Biochemist: The target is an OmpA-like domain-containing protein from Pseudomonas: MHDRRDVCADTPANTPVNNSGCPLPQYPVAAAAPPPEPAPEPTKTETIVLSDAGDVLFAFDKSDLSESAKASLTEISQRLKGSTLTSVQVAGHTDSKGSDAYNQKLSERRAHSVATFLGAEGIPAEKVSEVGYGESQPVADNGTDEGRAQNRRVELHVTH

The starting design is a 65-residue minibinder: SIPGEYYRLLALLEARPKMLPHAAIFRYMYEKTLRRMASGKDPEAARKDMRELIEIFREQWERSQ

Predicted starting complex, target first:
């Protein structure tokens, strides 16, 4: 049974309430979490960026790598195999078009495609990790086509 | 409940060092969606998005097993 004058009879005193007298969602009072920071990089690190600002990375509306992306990743893989390699983190990113959930999933799939390609090129799987950041880490203005193309990217965080 | 599922999954992610980046992203996106729900604008859509985020990160955690 609802009491319209006090819909939330158990509301503690001095609790912020909405127009119905119910508590606002009272999750932990800590401030909203900041955007996640990229993992700290140890000594002798390198970041390689592949973005849509250059050649298209993925076939339209897919997670399959374009031929130009494959050519770039082949060259990168050969260089990494010729060097001392400790690890490679594949970080996927999107622009701000679409929902957070959609972009999170897309960035994860794209990171996985790149990580799989690196494995096929001979980079040991135990040295490769993958993570999708969705739209949370923009590097350019999502209000412009050019900025969005820069944000649609994969970053390879290489540790030697 | 959604908050219960969130906290349980966040704890699972945080318990594994290699999943710490995923935990940070999960927290960020969940809290962003929570602020959207608190604004009162289409709270059912925000609730649906929270469930989808939980599922996405649950799959990531399961795949890491």
């Amino acid at each position: 049974m609802h009491d319209r004058r006090d819909v939330c009879a158990d509301t503690p005193a001095n609790t912020p309430v909405n127009n119905s007298g119910c508590p606002l969602p009272q999750y932990p009072v800590a401030a909203a979490a900041p955007p996640p920071e990229p993992a700290p990089e140890p000594t002798k690190t390198e970041t390689i960026v592949l973005s849509d600002a250059g050649d298209v990375l993925f076939a339209f509306d897919k997670s399959d790598l374009s031929e130009s992306a494959k050519a770039s990743l082949t060259e990168i893989s050969q260089r990494l195999k010729g060097s001392t390699l400790t690890s490679v983190q594949v970080a996927g990113h999107t622009d701000s078009k679409g929902s957070d959930a959609y972009n999170q999933k897309l960035s994860e799939r794209r990171a996985h495609s790149v990580a799989t390609f690196l494995g096929a090129e001979g980079i040991p799987a135990e040295k490769v990790s993958e993570v999708g950041y969705g739209e949370s880490q923009p590097v350019a203005d999502n209000g412009t086509d050019e900025g969005r193309a820069q944000n649609r990217r994969v970053e390879l965080h290489v540790t030697h | 409940s959604i908050p219960g599922e969130y906290y349980r999954l966040l704890a699972l992610l945080e318990a594994r060092p290699k999943m710490l980046p995923h935990a940070a992203i999960f927290r960020y996106m969940y809290e962003k969606t929570l602020r959207r729900m608190a604004s009162g604008k289409d709270p059912e859509a925000a609730r649906k998005d929270m469930r989808e985020l939980i599922e996405i990160f649950r799959e990531q955690w399961e795949r890491s097993q």

Where do they meet?

Structural biologist: The binder's second and third helices face a target helix bearing Asp100, Ala101, Gln104, Lys105 and Glu108, a strand around Val131, and a loop with Tyr133, Glu135 and Ser136. Every structure and effect here comes from a model's assessment of the interface, computed rather than measured. Each variant is compared with the parent, the best design so far.

Biochemist: What happens with tryptophan in place of the binder's Glu31?

Structural biologist: Glu31, in the second helix, hydrogen-bonds to the backbone of target Ala33. The edit is computed to be unfavorable. Tryptophan only grazes target Ala30 and the binder repositions, so the ring apparently cannot compensate for the lost bond.

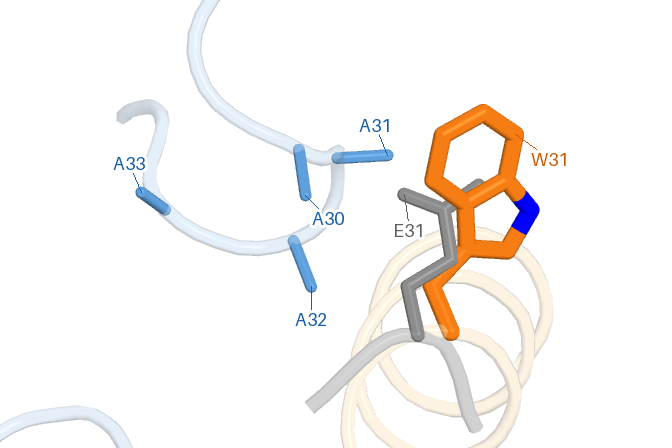
Tryptophan (orange) in place of Glu31 (gray), with target residues Ala30 to Ala33 in blue. The close-ups each come from a single predicted structure, whose polar contacts are dashed; a bond that most other predictions lack is treated as absent in the text.

Biochemist: And serine in place of Ala24?

Structural biologist: Ala24, in the same helix, just brushes target Pro36. Computed binding is essentially unchanged. Serine finds no lasting partner, while binder Ile56 picks up target Gln104. That faint proline contact probably matters little.

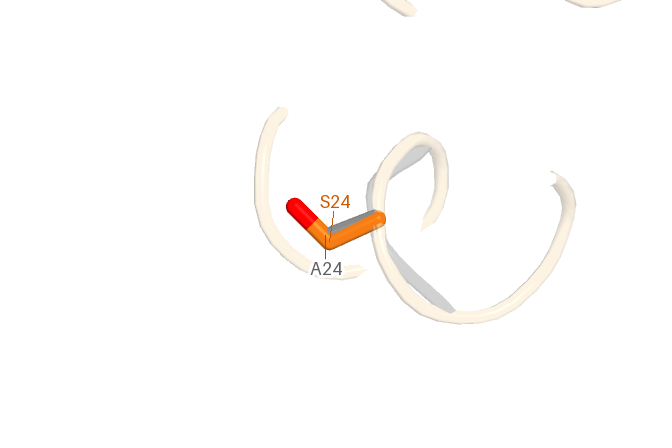
Serine in place of Ala24, with the old binder overlaid on the new pose and no target residue close enough to draw.

Biochemist: What about aspartate in place of Glu52?

Structural biologist: Glu52, in the third helix, rests against target Ala101. The predicted effect is neutral. Aspartate keeps the charge but hardly reaches Ala101, and binder Ile56 again gains target Gln104. The extra length seems dispensable.

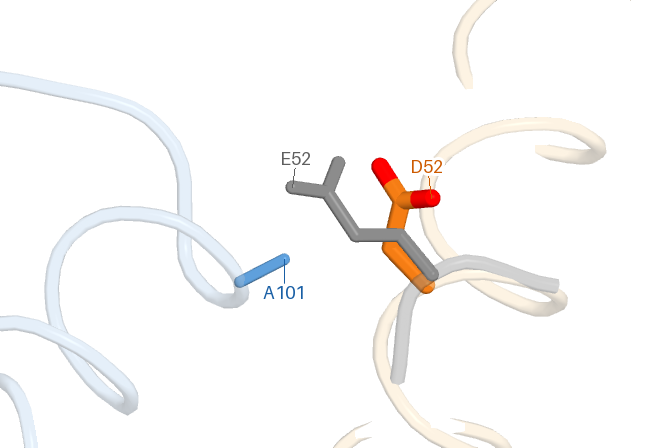
Aspartate in place of Glu52, beside target Ala101.

Biochemist: How does tyrosine fare in place of Ile25?

Structural biologist: Ile25, in the second helix, nestles against target Pro36 and Tyr133. The result is a large predicted loss. The model cannot place this variant reliably, so I can only infer that a long aromatic ring overfills a space suited to isoleucine.

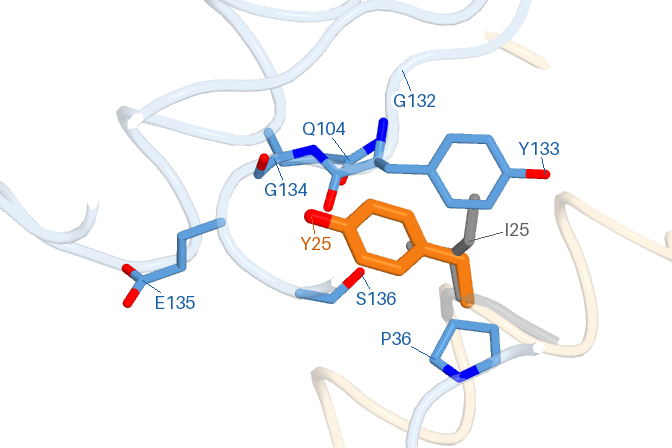
Tyrosine in place of Ile25, overlaid on the parent's pose near target Pro36 and Tyr133.

Biochemist: Suppose we have arginine in place of the binder's Tyr30?

Structural biologist: That second-helix tyrosine has no consistent contact with the target. Computed binding stays about level. Arginine finds no partner either, although the binder moves and its Leu53 leaves target Ala101. The position probably lies outside the working interface.

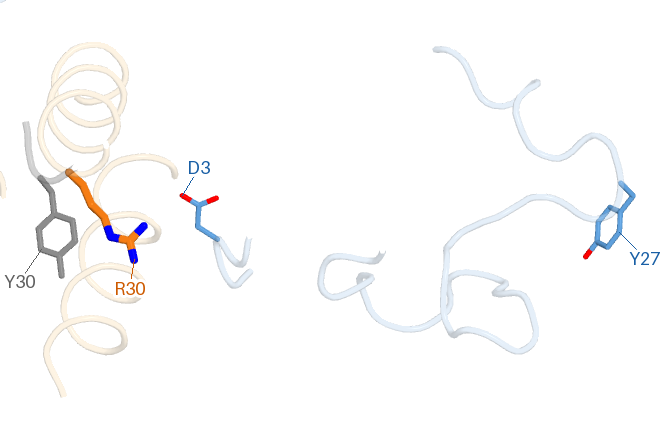
Arginine in place of binder Tyr30, with target Asp3 and Tyr27.

Biochemist: And tryptophan in place of the binder's Arg27?

Structural biologist: Arg27, also in the second helix, lies against target Ala33. Computed binding goes down. Tryptophan holds no stable contact, and the binder resettles with Ile56 against target Gln104. A flexible arginine may follow this alanine- and proline-rich stretch better than a rigid ring can.

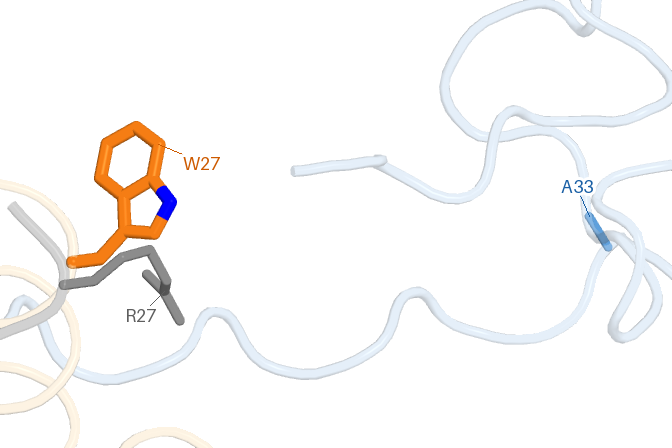
Tryptophan in place of binder Arg27, near target Ala33.

Biochemist: What does isoleucine do in place of Tyr28?

Structural biologist: This second-helix ring lies along target Pro34, Pro35, Pro36 and Ser136. The predicted effect is negative. Isoleucine keeps none of those contacts, and the binder shifts, bringing its Pro21 against target Val131. Prolines stack well on aromatic rings, so greasiness alone is probably not enough.

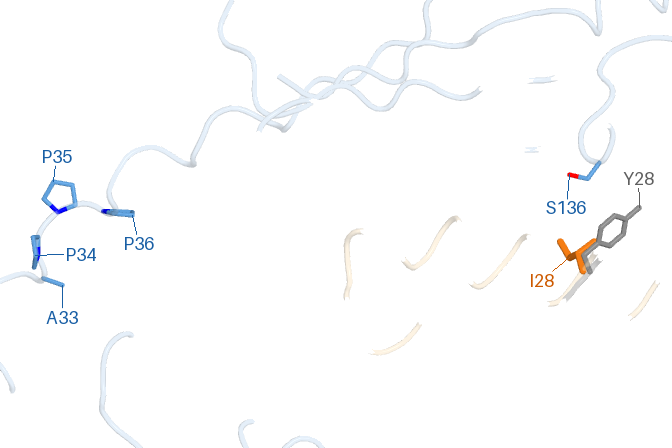
Isoleucine in place of Tyr28, with target Ala33 to Pro36 and Ser136.

Biochemist: How about lysine in place of Gln60?

Structural biologist: Gln60, in the third helix, leans on target Glu108 and hydrogen-bonds to it. Computed binding goes down sharply. Despite its complementary charge, lysine only skims target Glu108 and Glu130. The binder moves, its Ile56 gaining target Gln104 and its Glu52 losing target Ala101. The amide's fit seems to count for more than charge.

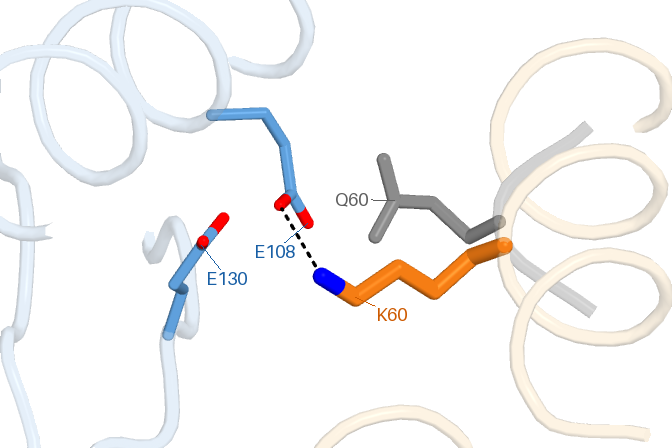
Lysine in place of Gln60, near target Glu108 and Glu130.

Biochemist: What about valine in place of Ile56 together with asparagine in place of Phe57?

Structural biologist: Both sit in the third helix, Ile56 against target Ala101 and Phe57 against target Gln104. The pair is computed to be unfavorable. Valine contacts target Gln104 and Lys105, asparagine hydrogen-bonds to Gln104, and binder Glu52 leaves target Ala101. The new bond may not repay the missing ring, but this variant cannot separate the edits.

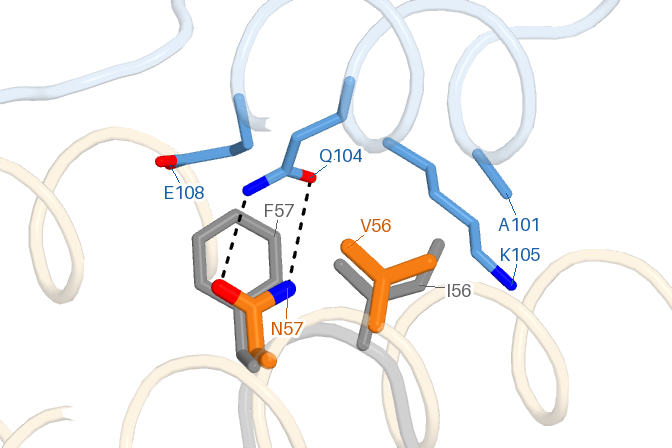
Valine in place of Ile56 and asparagine in place of Phe57, facing target Ala101, Gln104, Lys105 and Glu108.

Biochemist: And isoleucine in place of His22?

Structural biologist: His22, early in the second helix, sits against target Val131. The edit is computed to be strongly unfavorable, and no dependable complex emerges. Isoleucine might seem a natural partner for valine, but histidine's flat shape or hydrogen-bonding ability may be needed beside this strand.

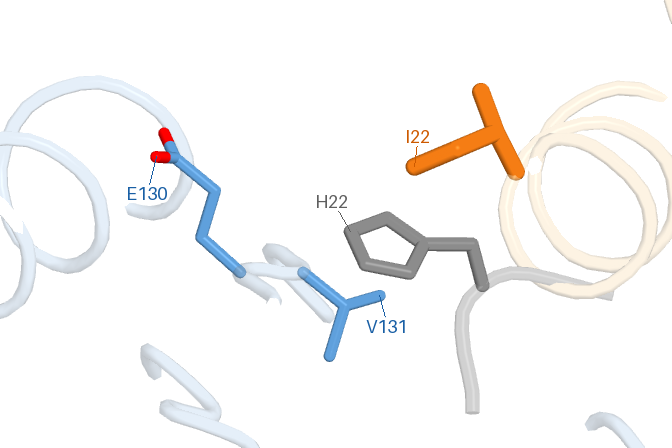
Isoleucine in place of His22, by target Glu130 and Val131.

Biochemist: What comes of leucine in place of Tyr7 plus arginine in place of Pro21?

Structural biologist: Tyr7, in the first helix, has no regular target partner, while Pro21, in the second, lightly touches target Gln89, Val131 and Tyr133. Together they give a large predicted loss, with the binder's placement uncertain. Arginine could crowd the strand, or either edit could disturb the binder's fold; the contacts don't say.

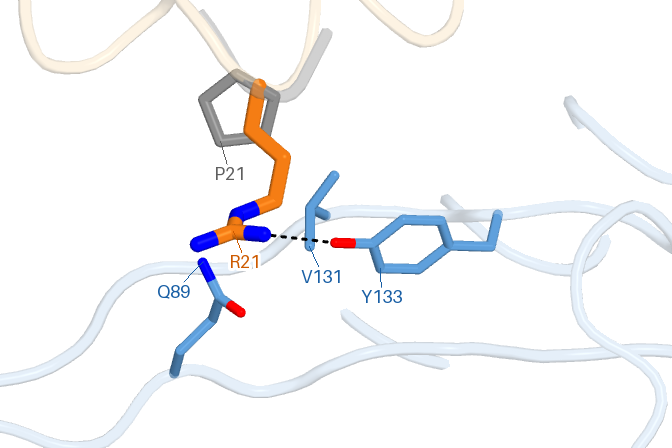
Arginine in place of Pro21, near target Gln89, Val131 and Tyr133.

Biochemist: And valine in place of Ile56 by itself?

Structural biologist: The parent's isoleucine again starts against target Ala101. Computed binding goes up, making this variant the parent. Valine contacts target Ala101, Gln104 and Lys105, and binder His22 takes over the hydrogen bond to target Glu108 from Gln60. Binder Lys32 and Glu52 lose their packing against target Asp100 and Ala101, respectively. The smaller side chain may let the helices settle differently. The result also points to asparagine at 57 as the liability in the earlier pair.

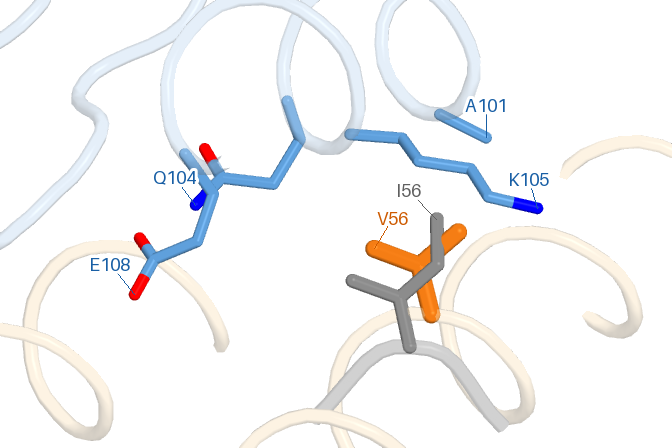
Valine in place of Ile56, facing target Ala101, Gln104, Lys105 and Glu108.

Biochemist: What does histidine do in place of Met29?

Structural biologist: Met29, in the second helix, lies against target Asp100 and Gln104. The outcome is a predicted loss. Histidine keeps the Asp100 contact and hydrogen-bonds to Gln104, while binder Lys32 gains a salt bridge to target Glu135. Those gains leave the outcome unexplained.

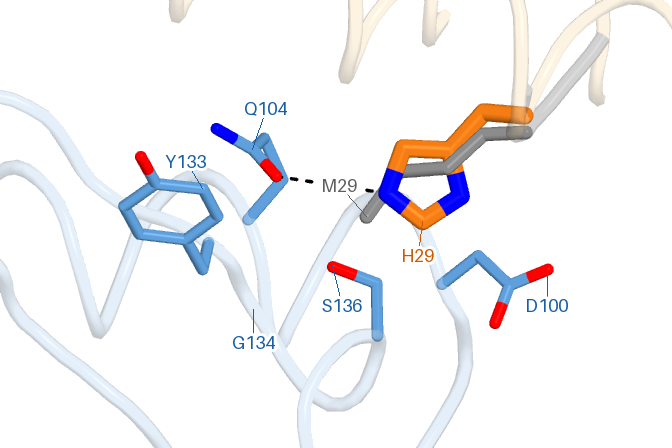
Histidine in place of Met29, with target Asp100, Gln104 and Tyr133.

Biochemist: And tyrosine in place of Lys32?

Structural biologist: Lys32, further along that helix, forms a salt bridge with target Asp100. The predicted effect is strongly negative, and the model finds no convincing arrangement. Removing a positive charge between target Asp100 and Glu135 is a likely cause, though the ring's bulk could contribute.

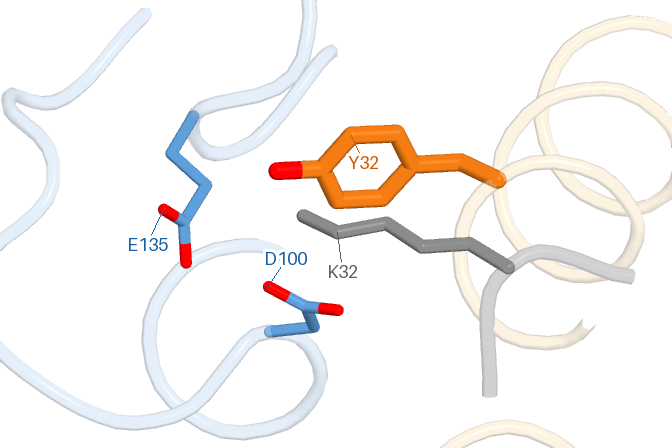
Tyrosine in place of Lys32, near target Asp100 and Glu135.

Biochemist: How does tryptophan fare in place of Arg63?

Structural biologist: Arg63, near the end of the third helix, makes only glancing contact with target Glu108. This edit is computed to be favorable and is carried forward with Val56. Tryptophan lies against target His112, plausibly supplying a broad ring surface that arginine lacks. Elsewhere, binder Glu59 forms a salt bridge with target Lys105, binder Tyr7 meets target Tyr27, and binder Leu34 meets target Pro25.

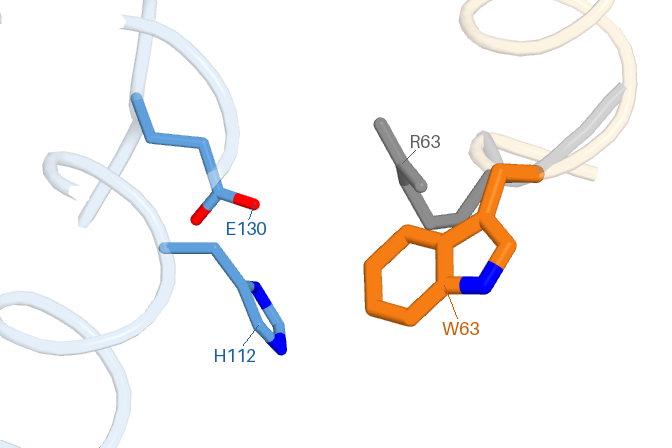
Tryptophan in place of Arg63, with the old binder overlaid on the new pose beside target His112 and Glu130.

Biochemist: What about lysine in place of Tyr28?

Structural biologist: The ring still spans target Pro34 to Pro36 and Ser136. Computed binding goes down. Lysine merely brushes target Ser136 and Gln137, and the binder shifts, its Tyr7, Ile25 and Leu34 losing target Tyr27, Pro36 and Pro25, respectively. As with isoleucine, the missing aromatic face is the likely reason.

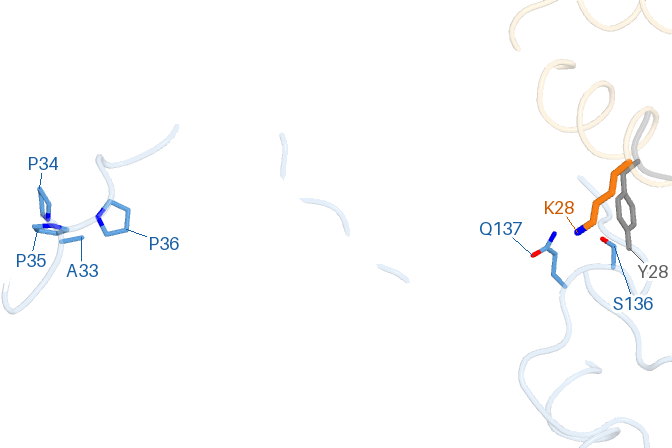
Lysine in place of Tyr28, with target Pro34 to Pro36, Ser136 and Gln137.

Biochemist: And histidine in place of Met29 combined with isoleucine in place of Val56?

Structural biologist: In the parent, Met29 touches target Asp100 and Gln104, and Val56 touches target Gln104 and Lys105. The pair brings a predicted gain and becomes the parent. Histidine hydrogen-bonds to Gln104, and isoleucine covers Ala101, Gln104 and Lys105. As the binder moves, its His22 trades the bond to target Glu108 for one to the backbone of target Glu130, and its Lys32 lies against target Asp100 and bridges to Glu135. Binder Tyr7 and Pro21 lose target Tyr27 and Val131.

Neither edit can take the credit alone. Histidine gives a predicted loss in the earlier Val56 parent, so its effect seems to depend on context, perhaps Ile56, Trp63 or both.

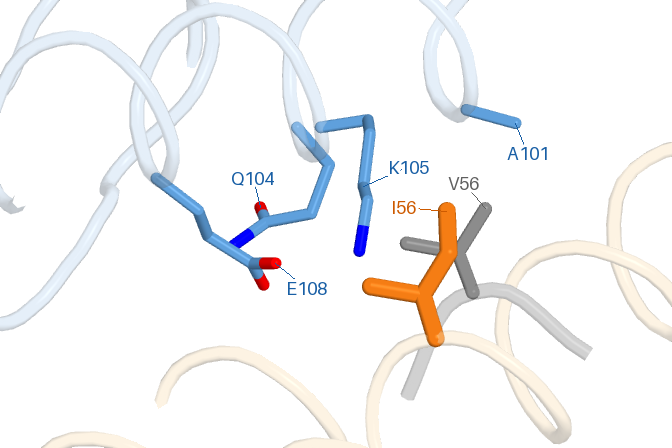
Isoleucine in place of Val56, facing target Ala101, Gln104, Lys105 and Glu108.

Biochemist: What happens with arginine in place of Glu52?

Structural biologist: Glu52 rests against target Ala101 in this parent. Computed binding goes down steeply. Arginine keeps that contact, but the binder shifts, its Arg36 losing a salt bridge to target Asp100 and its Leu53 leaving target Asp100 and Gln104. Since aspartate is tolerated earlier, the positive charge near target Lys105, or the added length, may be responsible.

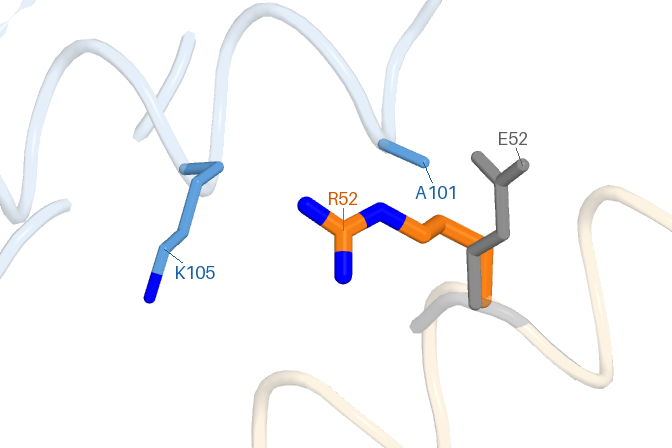
Arginine in place of Glu52, with the old binder overlaid on the new pose near target Ala101 and Lys105.

Biochemist: Which design is best overall?

Structural biologist: The one with histidine in place of Met29 and tryptophan in place of Arg63, and position 56 back to isoleucine: SIPGEYYRLLALLEARPKMLPHAAIFRYHYEKTLRRMASGKDPEAARKDMRELIEIFREQWEWSQ

Its computed binding is far above the starting design's, and its interface is confidently predicted, although Trp63 is not among its steady contacts.

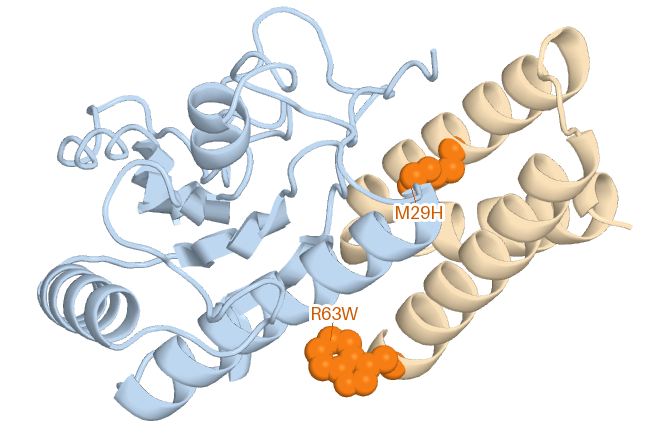
The final complex, with the target pale blue, the binder pale orange and side chains that differ from the start as orange spheres.

Biochemist: So what does this target want from a binder?

Structural biologist: The predictions favor nonpolar binder side chains against the target helix: Leu53, Phe57, and isoleucine or valine at 56 depending on context, together covering target Ala101, Gln104 and Lys105. Around these they favor matched polar partners, with binder Lys32 and Arg36 at target Asp100, Lys32 also at Glu135, Glu59 at Lys105 and Gln60 at Glu108.

Along the target's strand and loop, they favor binder His22 by Glu130 and Val131, a compact Ile25 against Tyr133, and an aromatic Tyr28 by Ser136. Tryptophan is favored at 63, while His29, bonded to target Gln104, is favored only alongside Ile56 and Trp63.

They argue against large rings at binder positions 25, 27, 31 and 32, isoleucine at 22, and losing the rings at 28 or 57. Position 52 is best kept acidic, and lysine at 60 is best avoided despite the glutamate opposite.